Side-chain swaps in a minibinder against a BrnT family toxin

The target is a BrnT family toxin from Alphaproteobacteria.

Target sequence: MLEWDENKSRKCLEDQGFDFSIAYDFDFTTAVIFTDDRKDYGEIRYKAFNMIGIVLYNVVFTRRGENIRIISIRRVHKKEGKHYGF

Starting binder: MSEEEEVRRVREALEAIVERYERQMRELVNTGEFADANDAFNRAQRIMMELRRAARKLVEGGSPAVQEVMREILRAAFARFNRYKEQIMRRFDQ

All structures and binding changes here are computed predictions, not laboratory measurements.

The first mutant is N42D, in binder helix 2. N42 rests against target strand residue F34 and hydrogen-bonds to T35, including its backbone. Once N42D is in the sequence, predicted affinity is lower, and the starting design stays the current lead. D42 keeps these interactions and also leans on T35, so the contacts do not explain the loss.

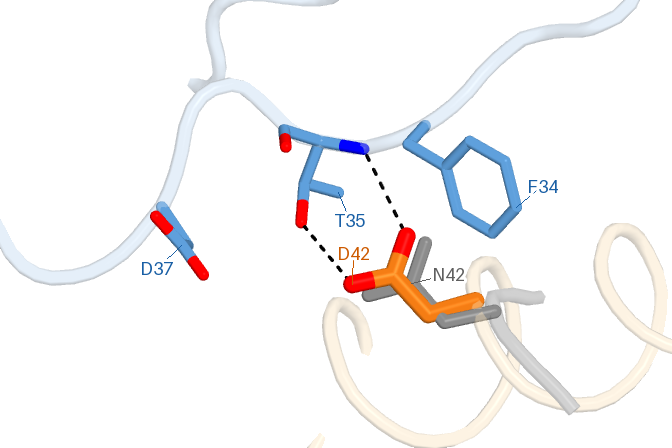
N42D near target F34, T35 and D37, with the old side chain gray, the new one orange and target residues blue. The close-ups each come from a single predicted structure, whose polar contacts are dashed; the text follows the consensus of the predictions, so the two can differ.

N30E changes a helix 1 residue with no steady hold on the target. If tested, it should come out behind the current lead. E30 makes no lasting contact either, while binder N42 slips off target F34, suggesting an indirect effect.

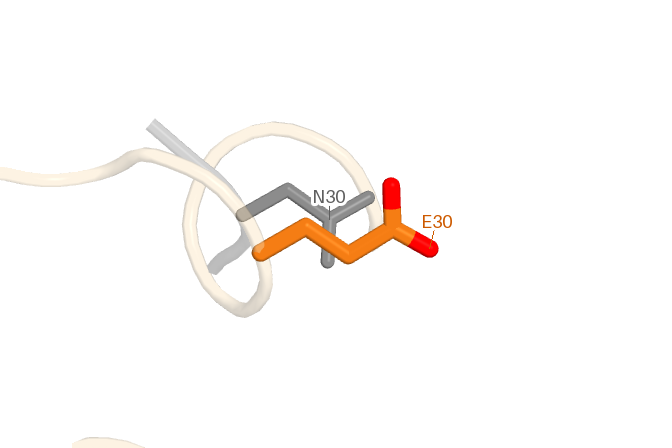
N30E, with no target residue near enough to show.

In N38K, the outgoing helix 2 asparagine only grazes target T35, D37, K39 and I44. With this swap, the design becomes a tighter predicted binder and the current lead. K38 settles against target T35, as does binder N42. Lysine's longer chain probably reaches this surface better, and its charge may suit the acidic D37 nearby.

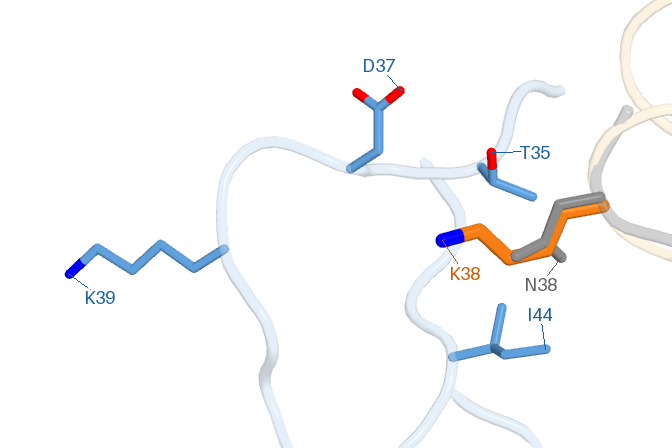
N38K beside target T35, D37, K39 and I44.

R53K shortens a helix 2 residue that lies against target H83 and G85 and hydrogen-bonds to the H83 backbone. Predicted affinity drops, and the swap is set aside. K53 touches only G85. In this background, lysine seems less able to hold H83 than arginine with its broad guanidinium group.

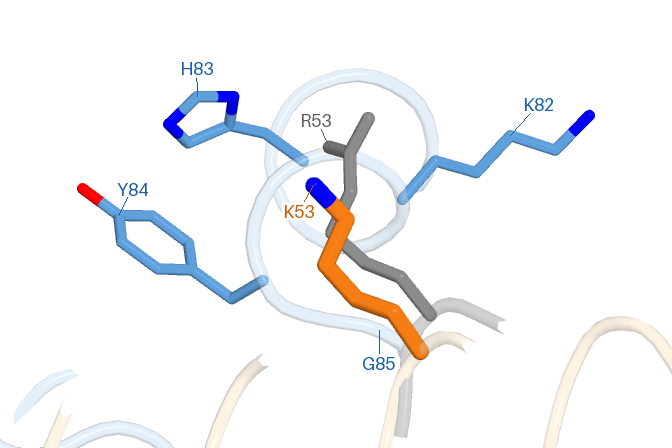
R53K beside target K82, H83, Y84 and G85.

Next is Q45E/R53M/F78Y. Binder Q45 covers target I33 and F34 and hydrogen-bonds to the I33 backbone, R53 holds H83 and G85, and F78, in helix 3, rests on T30. If tested, this mutant should finish far behind the current lead. E45 and Y78 keep their contacts, but M53 loses the hydrogen bond and merely brushes the target. That loss or the new charge against the strand could be responsible; the swaps cannot be separated.

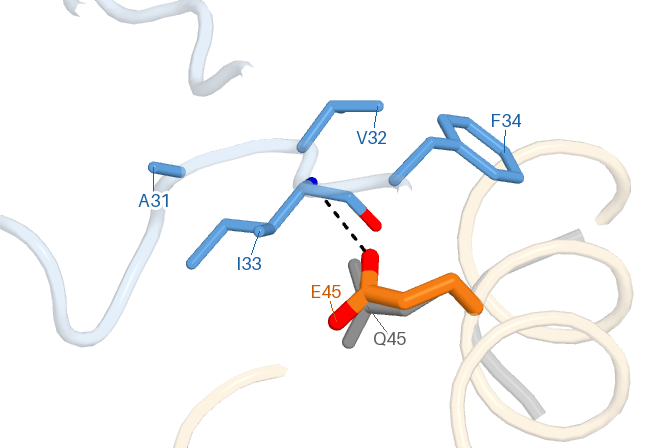
Q45E beside target A31, V32, I33 and F34.

R56F replaces a helix 2 arginine that touches target G85, F86 and the like-charged K82. Once it is introduced, the design becomes a much weaker predicted binder. No reliable bound arrangement emerges. Although the swap removes a possible repulsion, a rigid ring may fit the target's C-terminal end worse than a flexible, polar chain.

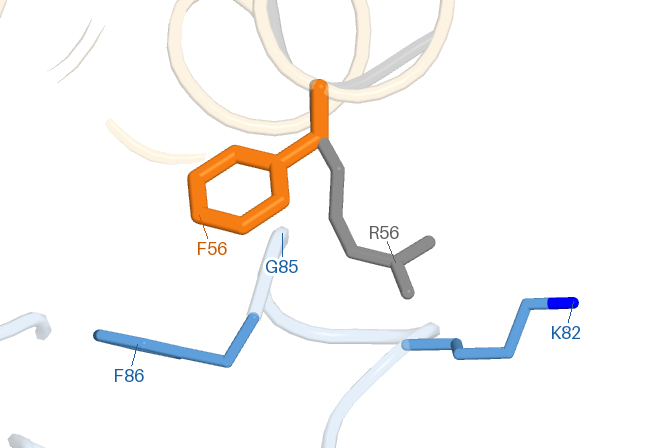
R56F overlaid on the earlier design's pose, with target K82, G85 and F86.

A37P/R53K pairs a helix 2 alanine that has no steady target contact with the arginine holding target H83 and G85. With both swaps in the sequence, predicted affinity is higher, making this the current lead. Neither new residue steadily touches the target. Binder Q45 gains target V32 and binder R46 gains F34, while N42 stops leaning on T35 and R52 leaves G85 and F86. Since R53K alone lost ground, the proline or the pairing probably helps, perhaps by adjusting how helix 2 sits.

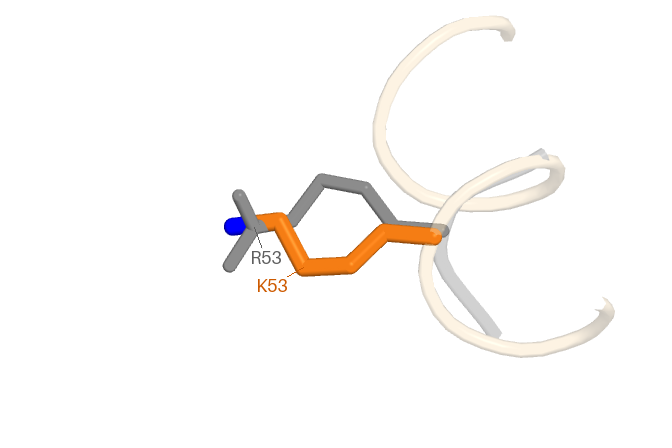
R53K with the old binder overlaid on the new pose and no target residue close enough to show.

N42D is tried on this lead, where N42 touches target F34 and hydrogen-bonds to T35. If tested, it should come out far behind. The mutant cannot be placed on the target with confidence. A negative charge beside the strand may be costly in this setting.

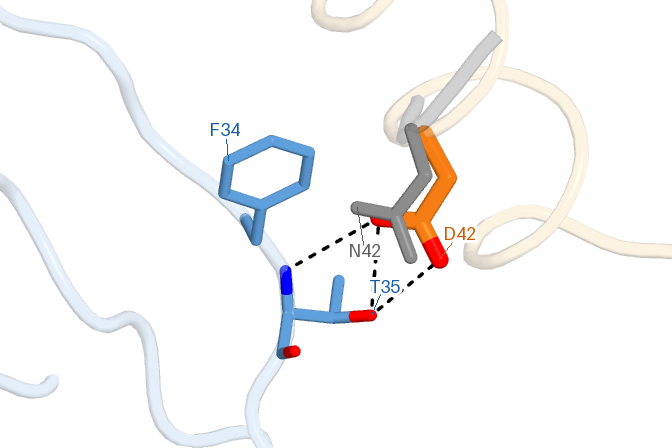
N42D beside target F34 and T35.

K38Q replaces the lysine lying against target T35 and I44. The design becomes a much weaker predicted binder, with no dependable pose. Both neutral amides tried here trail lysine, which suggests that its reach or positive charge matters near the target's D37.

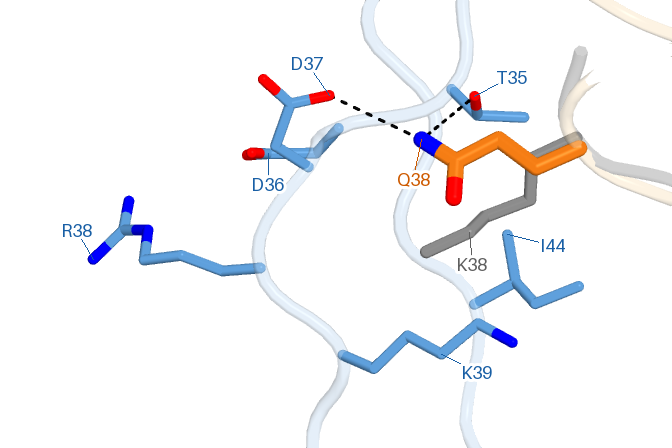
K38Q beside target T35, D36, D37, R38, K39 and I44.

F81L changes a helix 3 residue without steady target contact. Once it is in the sequence, predicted affinity is far lower. L81 also stays clear of the target; binder K85 gains a hydrogen bond to the target I33 backbone, and binder R46 leaves F34. These shifts hardly explain so large a drop, but the ring may support the binder's own fold.

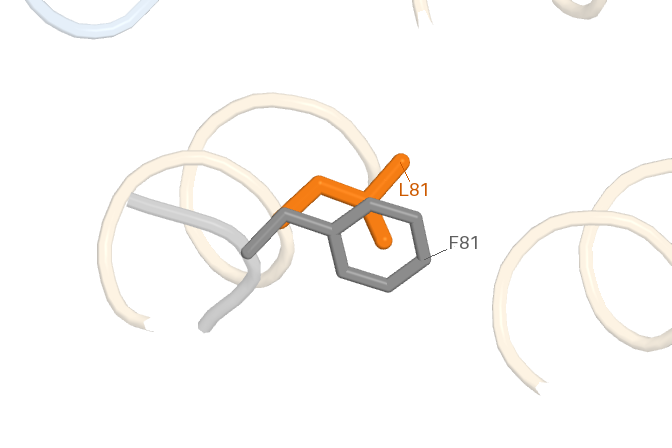
F81L, with no target residue within drawing range.

In Q45S/R46N/M70F, binder Q45 spans target V32 to F34 and bonds to the I33 backbone, R46 touches F34, and M70, in helix 3, has no steady target contact. If tested, this mutant should come out ahead, so it becomes the current lead. S45 keeps the backbone bond and F34, N46 only skims F34, and F70 stays off the target. Binder N42 again leans on T35, and R52 trades a bond to the T30 backbone for contact with G85 and F86. Smaller side chains may let helix 2 seat better, though no single swap can be credited.

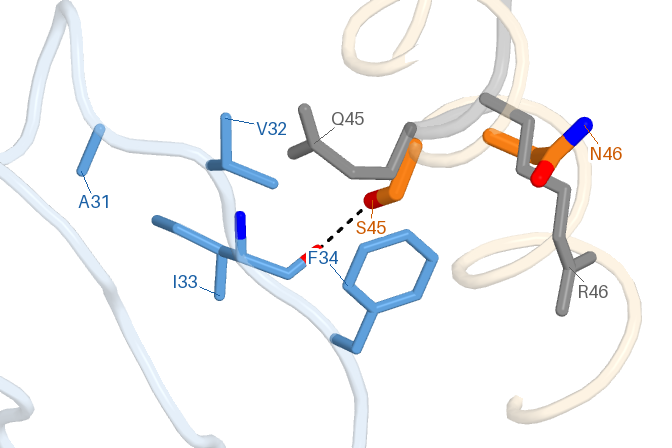
Q45S and R46N beside target A31, V32, I33 and F34.

R52S/R75K alters two arginines. R52, in helix 2, rests on target G85 and F86, while R75, in helix 3, touches T30 and forms a salt bridge with D27. The design becomes a weaker predicted binder, and the lead stands. S52 touches G85 and bonds to its backbone but misses F86; K75 keeps T30 but loses the salt bridge. Binder N42 also eases off T35. Either arginine's reach could be what is missed.

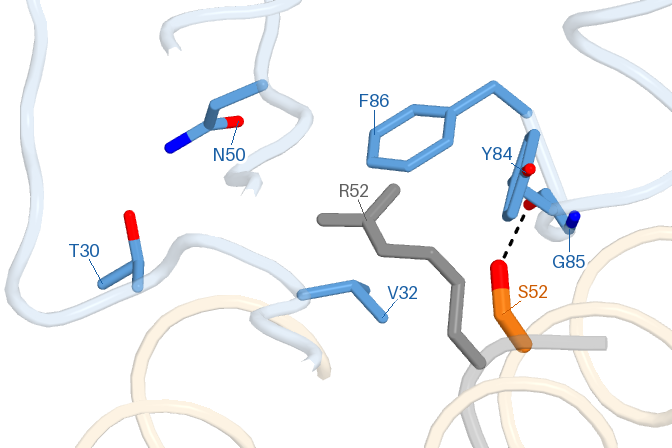
R52S beside target T30, V32, N50, Y84, G85 and F86.

R52D/K53L replaces the arginine on target G85 and F86 and a lysine that just brushes H83 to G85. With these swaps, predicted affinity is far lower, and no trustworthy pose is found. Two positive charges are removed and a negative one added near the target's C-terminal carboxylate, a plausible but shared cause.

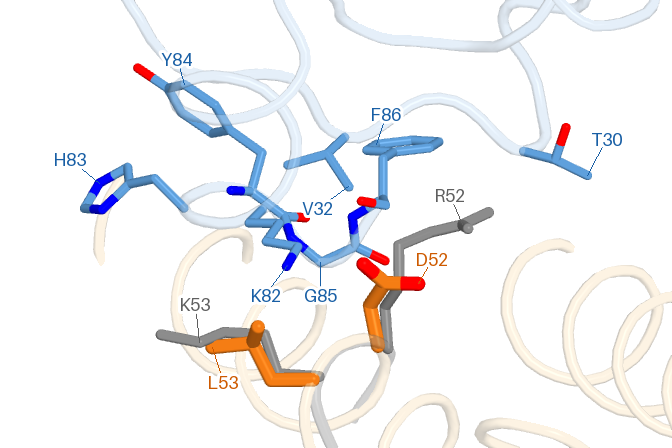
R52D and K53L overlaid on the earlier design's pose, with target T30, V32 and K82 through F86.

R52Y changes that same arginine on target G85 and F86 by itself. If tested, it should land far behind the current lead. Its placement is uncertain, so no new contacts can be read. Bulk evidently is not enough, and arginine's flexibility or charge probably matters.

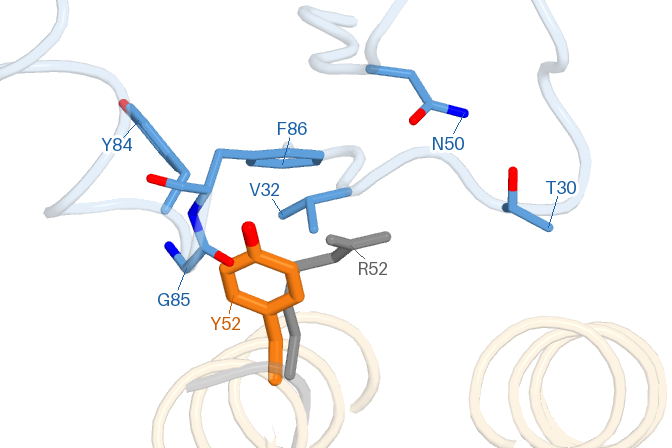
R52Y overlaid on the earlier design's pose, with target T30, V32, N50, Y84, G85 and F86.

In S45T/R52A/K85L, binder S45 touches target F34 and bonds to the I33 backbone, R52 lies on G85 and F86, and binder K85, in helix 3, grazes I33. The design becomes a much weaker predicted binder, without a credible pose. Losing R52 could account for this, given the earlier mutants, but the branched threonine or the leucine may also contribute.

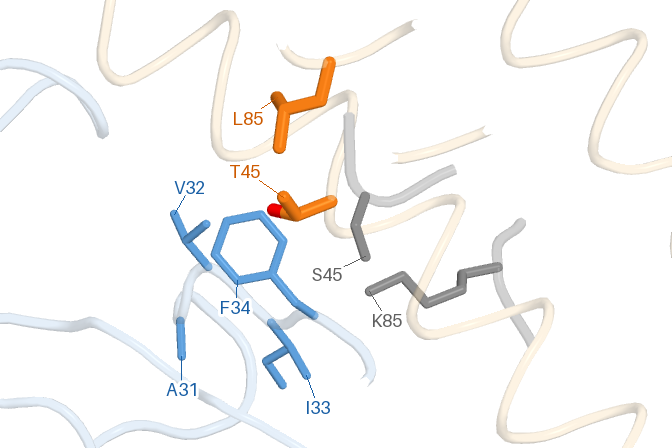
S45T and K85L beside target A31, V32, I33 and F34.

F41E/N42D changes neighbors in helix 2. F41 nestles among target I33, F34, T35 and Y46, and N42 touches F34 and hydrogen-bonds to T35. Once both swaps are in, predicted affinity is far lower. E41 retains only T35 and Y46, D42 loses its hydrogen bonds, and binder M49 leaves target V32. A carboxylate likely suits this largely hydrophobic patch poorly, though neither swap is isolated here.

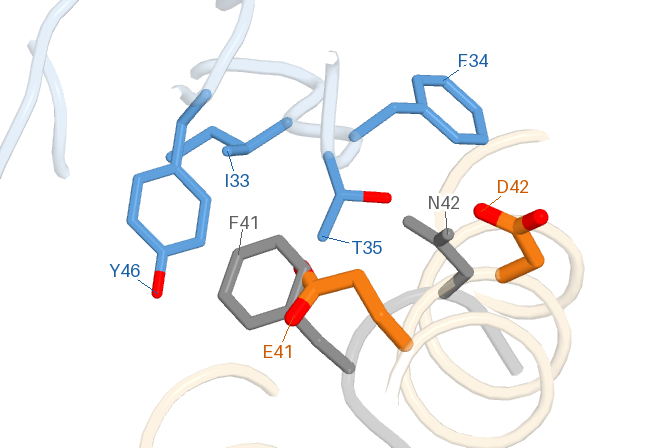
F41E and N42D beside target I33, F34, T35 and Y46.

F41Y/R56K alters the same ring on target I33 to T35 and Y46, along with an arginine that now only skims G85. If tested, it should come out behind the current lead. Y41 keeps the ring's contacts and K56 touches F86 and bonds to its backbone. Binder K53 and K85 gain bonds to the target H83 and I33 backbones, but M49 loses V32 and F34. That lost hydrophobic contact may outweigh the added hydrogen bonds.

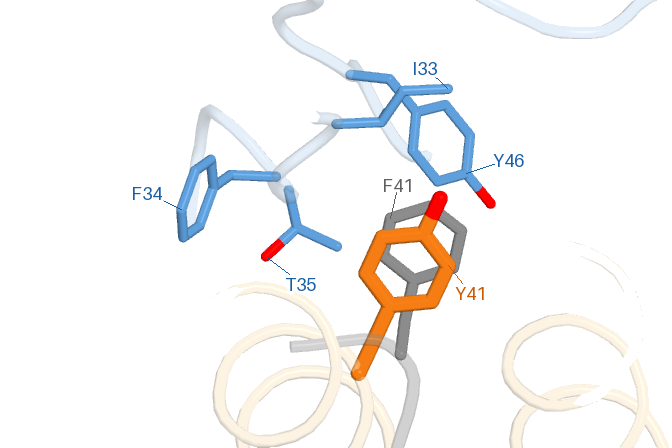
F41Y beside target I33, F34, T35 and Y46.

N42D goes alone into the current lead, where N42 lies against target F34 and T35 and hydrogen-bonds to T35. The design becomes a tighter predicted binder, and the swap is kept. D42 preserves those interactions, while binder K38 and K53 gain hydrogen bonds to the backbones of target R38 and H83. Because this swap lost ground twice on its own, its value appears to depend on its surroundings. Only Q45S/R46N/M70F separates this background from the second attempt, so those swaps may let the aspartate settle.

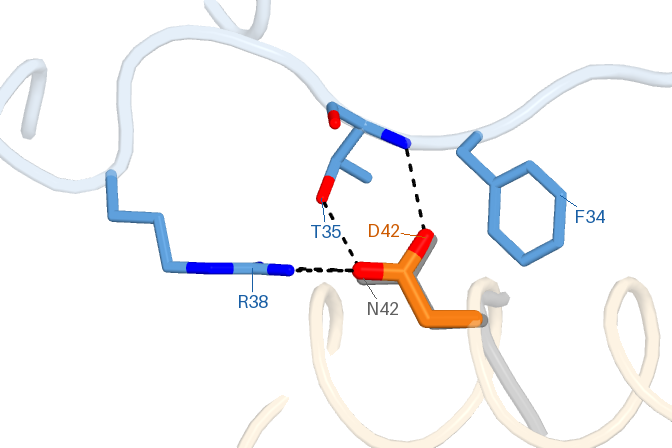
N42D beside target F34, T35 and R38.

This mutant is the best overall. It carries A37P/N38K/N42D/Q45S/R46N/R53K/M70F, has a confidently modelled interface, and is predicted to bind far better than the starting design.

Final binder: MSEEEEVRRVREALEAIVERYERQMRELVNTGEFADPKDAFDRASNIMMELRKAARKLVEGGSPAVQEVFREILRAAFARFNRYKEQIMRRFDQ

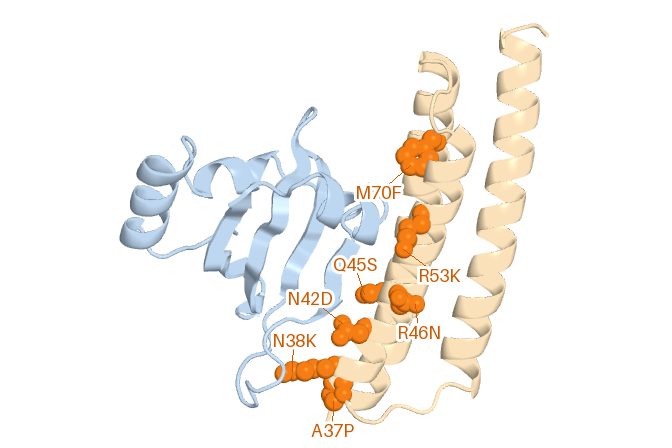
The final complex, with the target pale blue, the binder pale orange and side chains that differ from the start as orange spheres.

The predictions favor a helix laid along target strand V32 to T35. On the binder, they favor hydrophobic F41 against I33 to T35 and Y46, and M49 against V32, F34 and Y84. Between these, small polar residues at 42 and 45 hydrogen-bond to T35 and the I33 backbone, with aspartate at 42 favored only in the final background. Long, positive side chains flank this center: K38 at target T35, I44 and the D37 and R38 backbone, R52 at G85 and F86, and K53 at H83 and G85. From helix 3, R75 pairs with target D27, F78 covers T30 and V32, and N82 bonds to the T29 backbone.

The predictions argue against replacing binder K38 or R52, putting a ring at 56, or shrinking F81 despite its lack of steady target contact. With less certainty, since those swaps came in groups, they also disfavor acids at 41 and 45 and nonpolar residues at 53.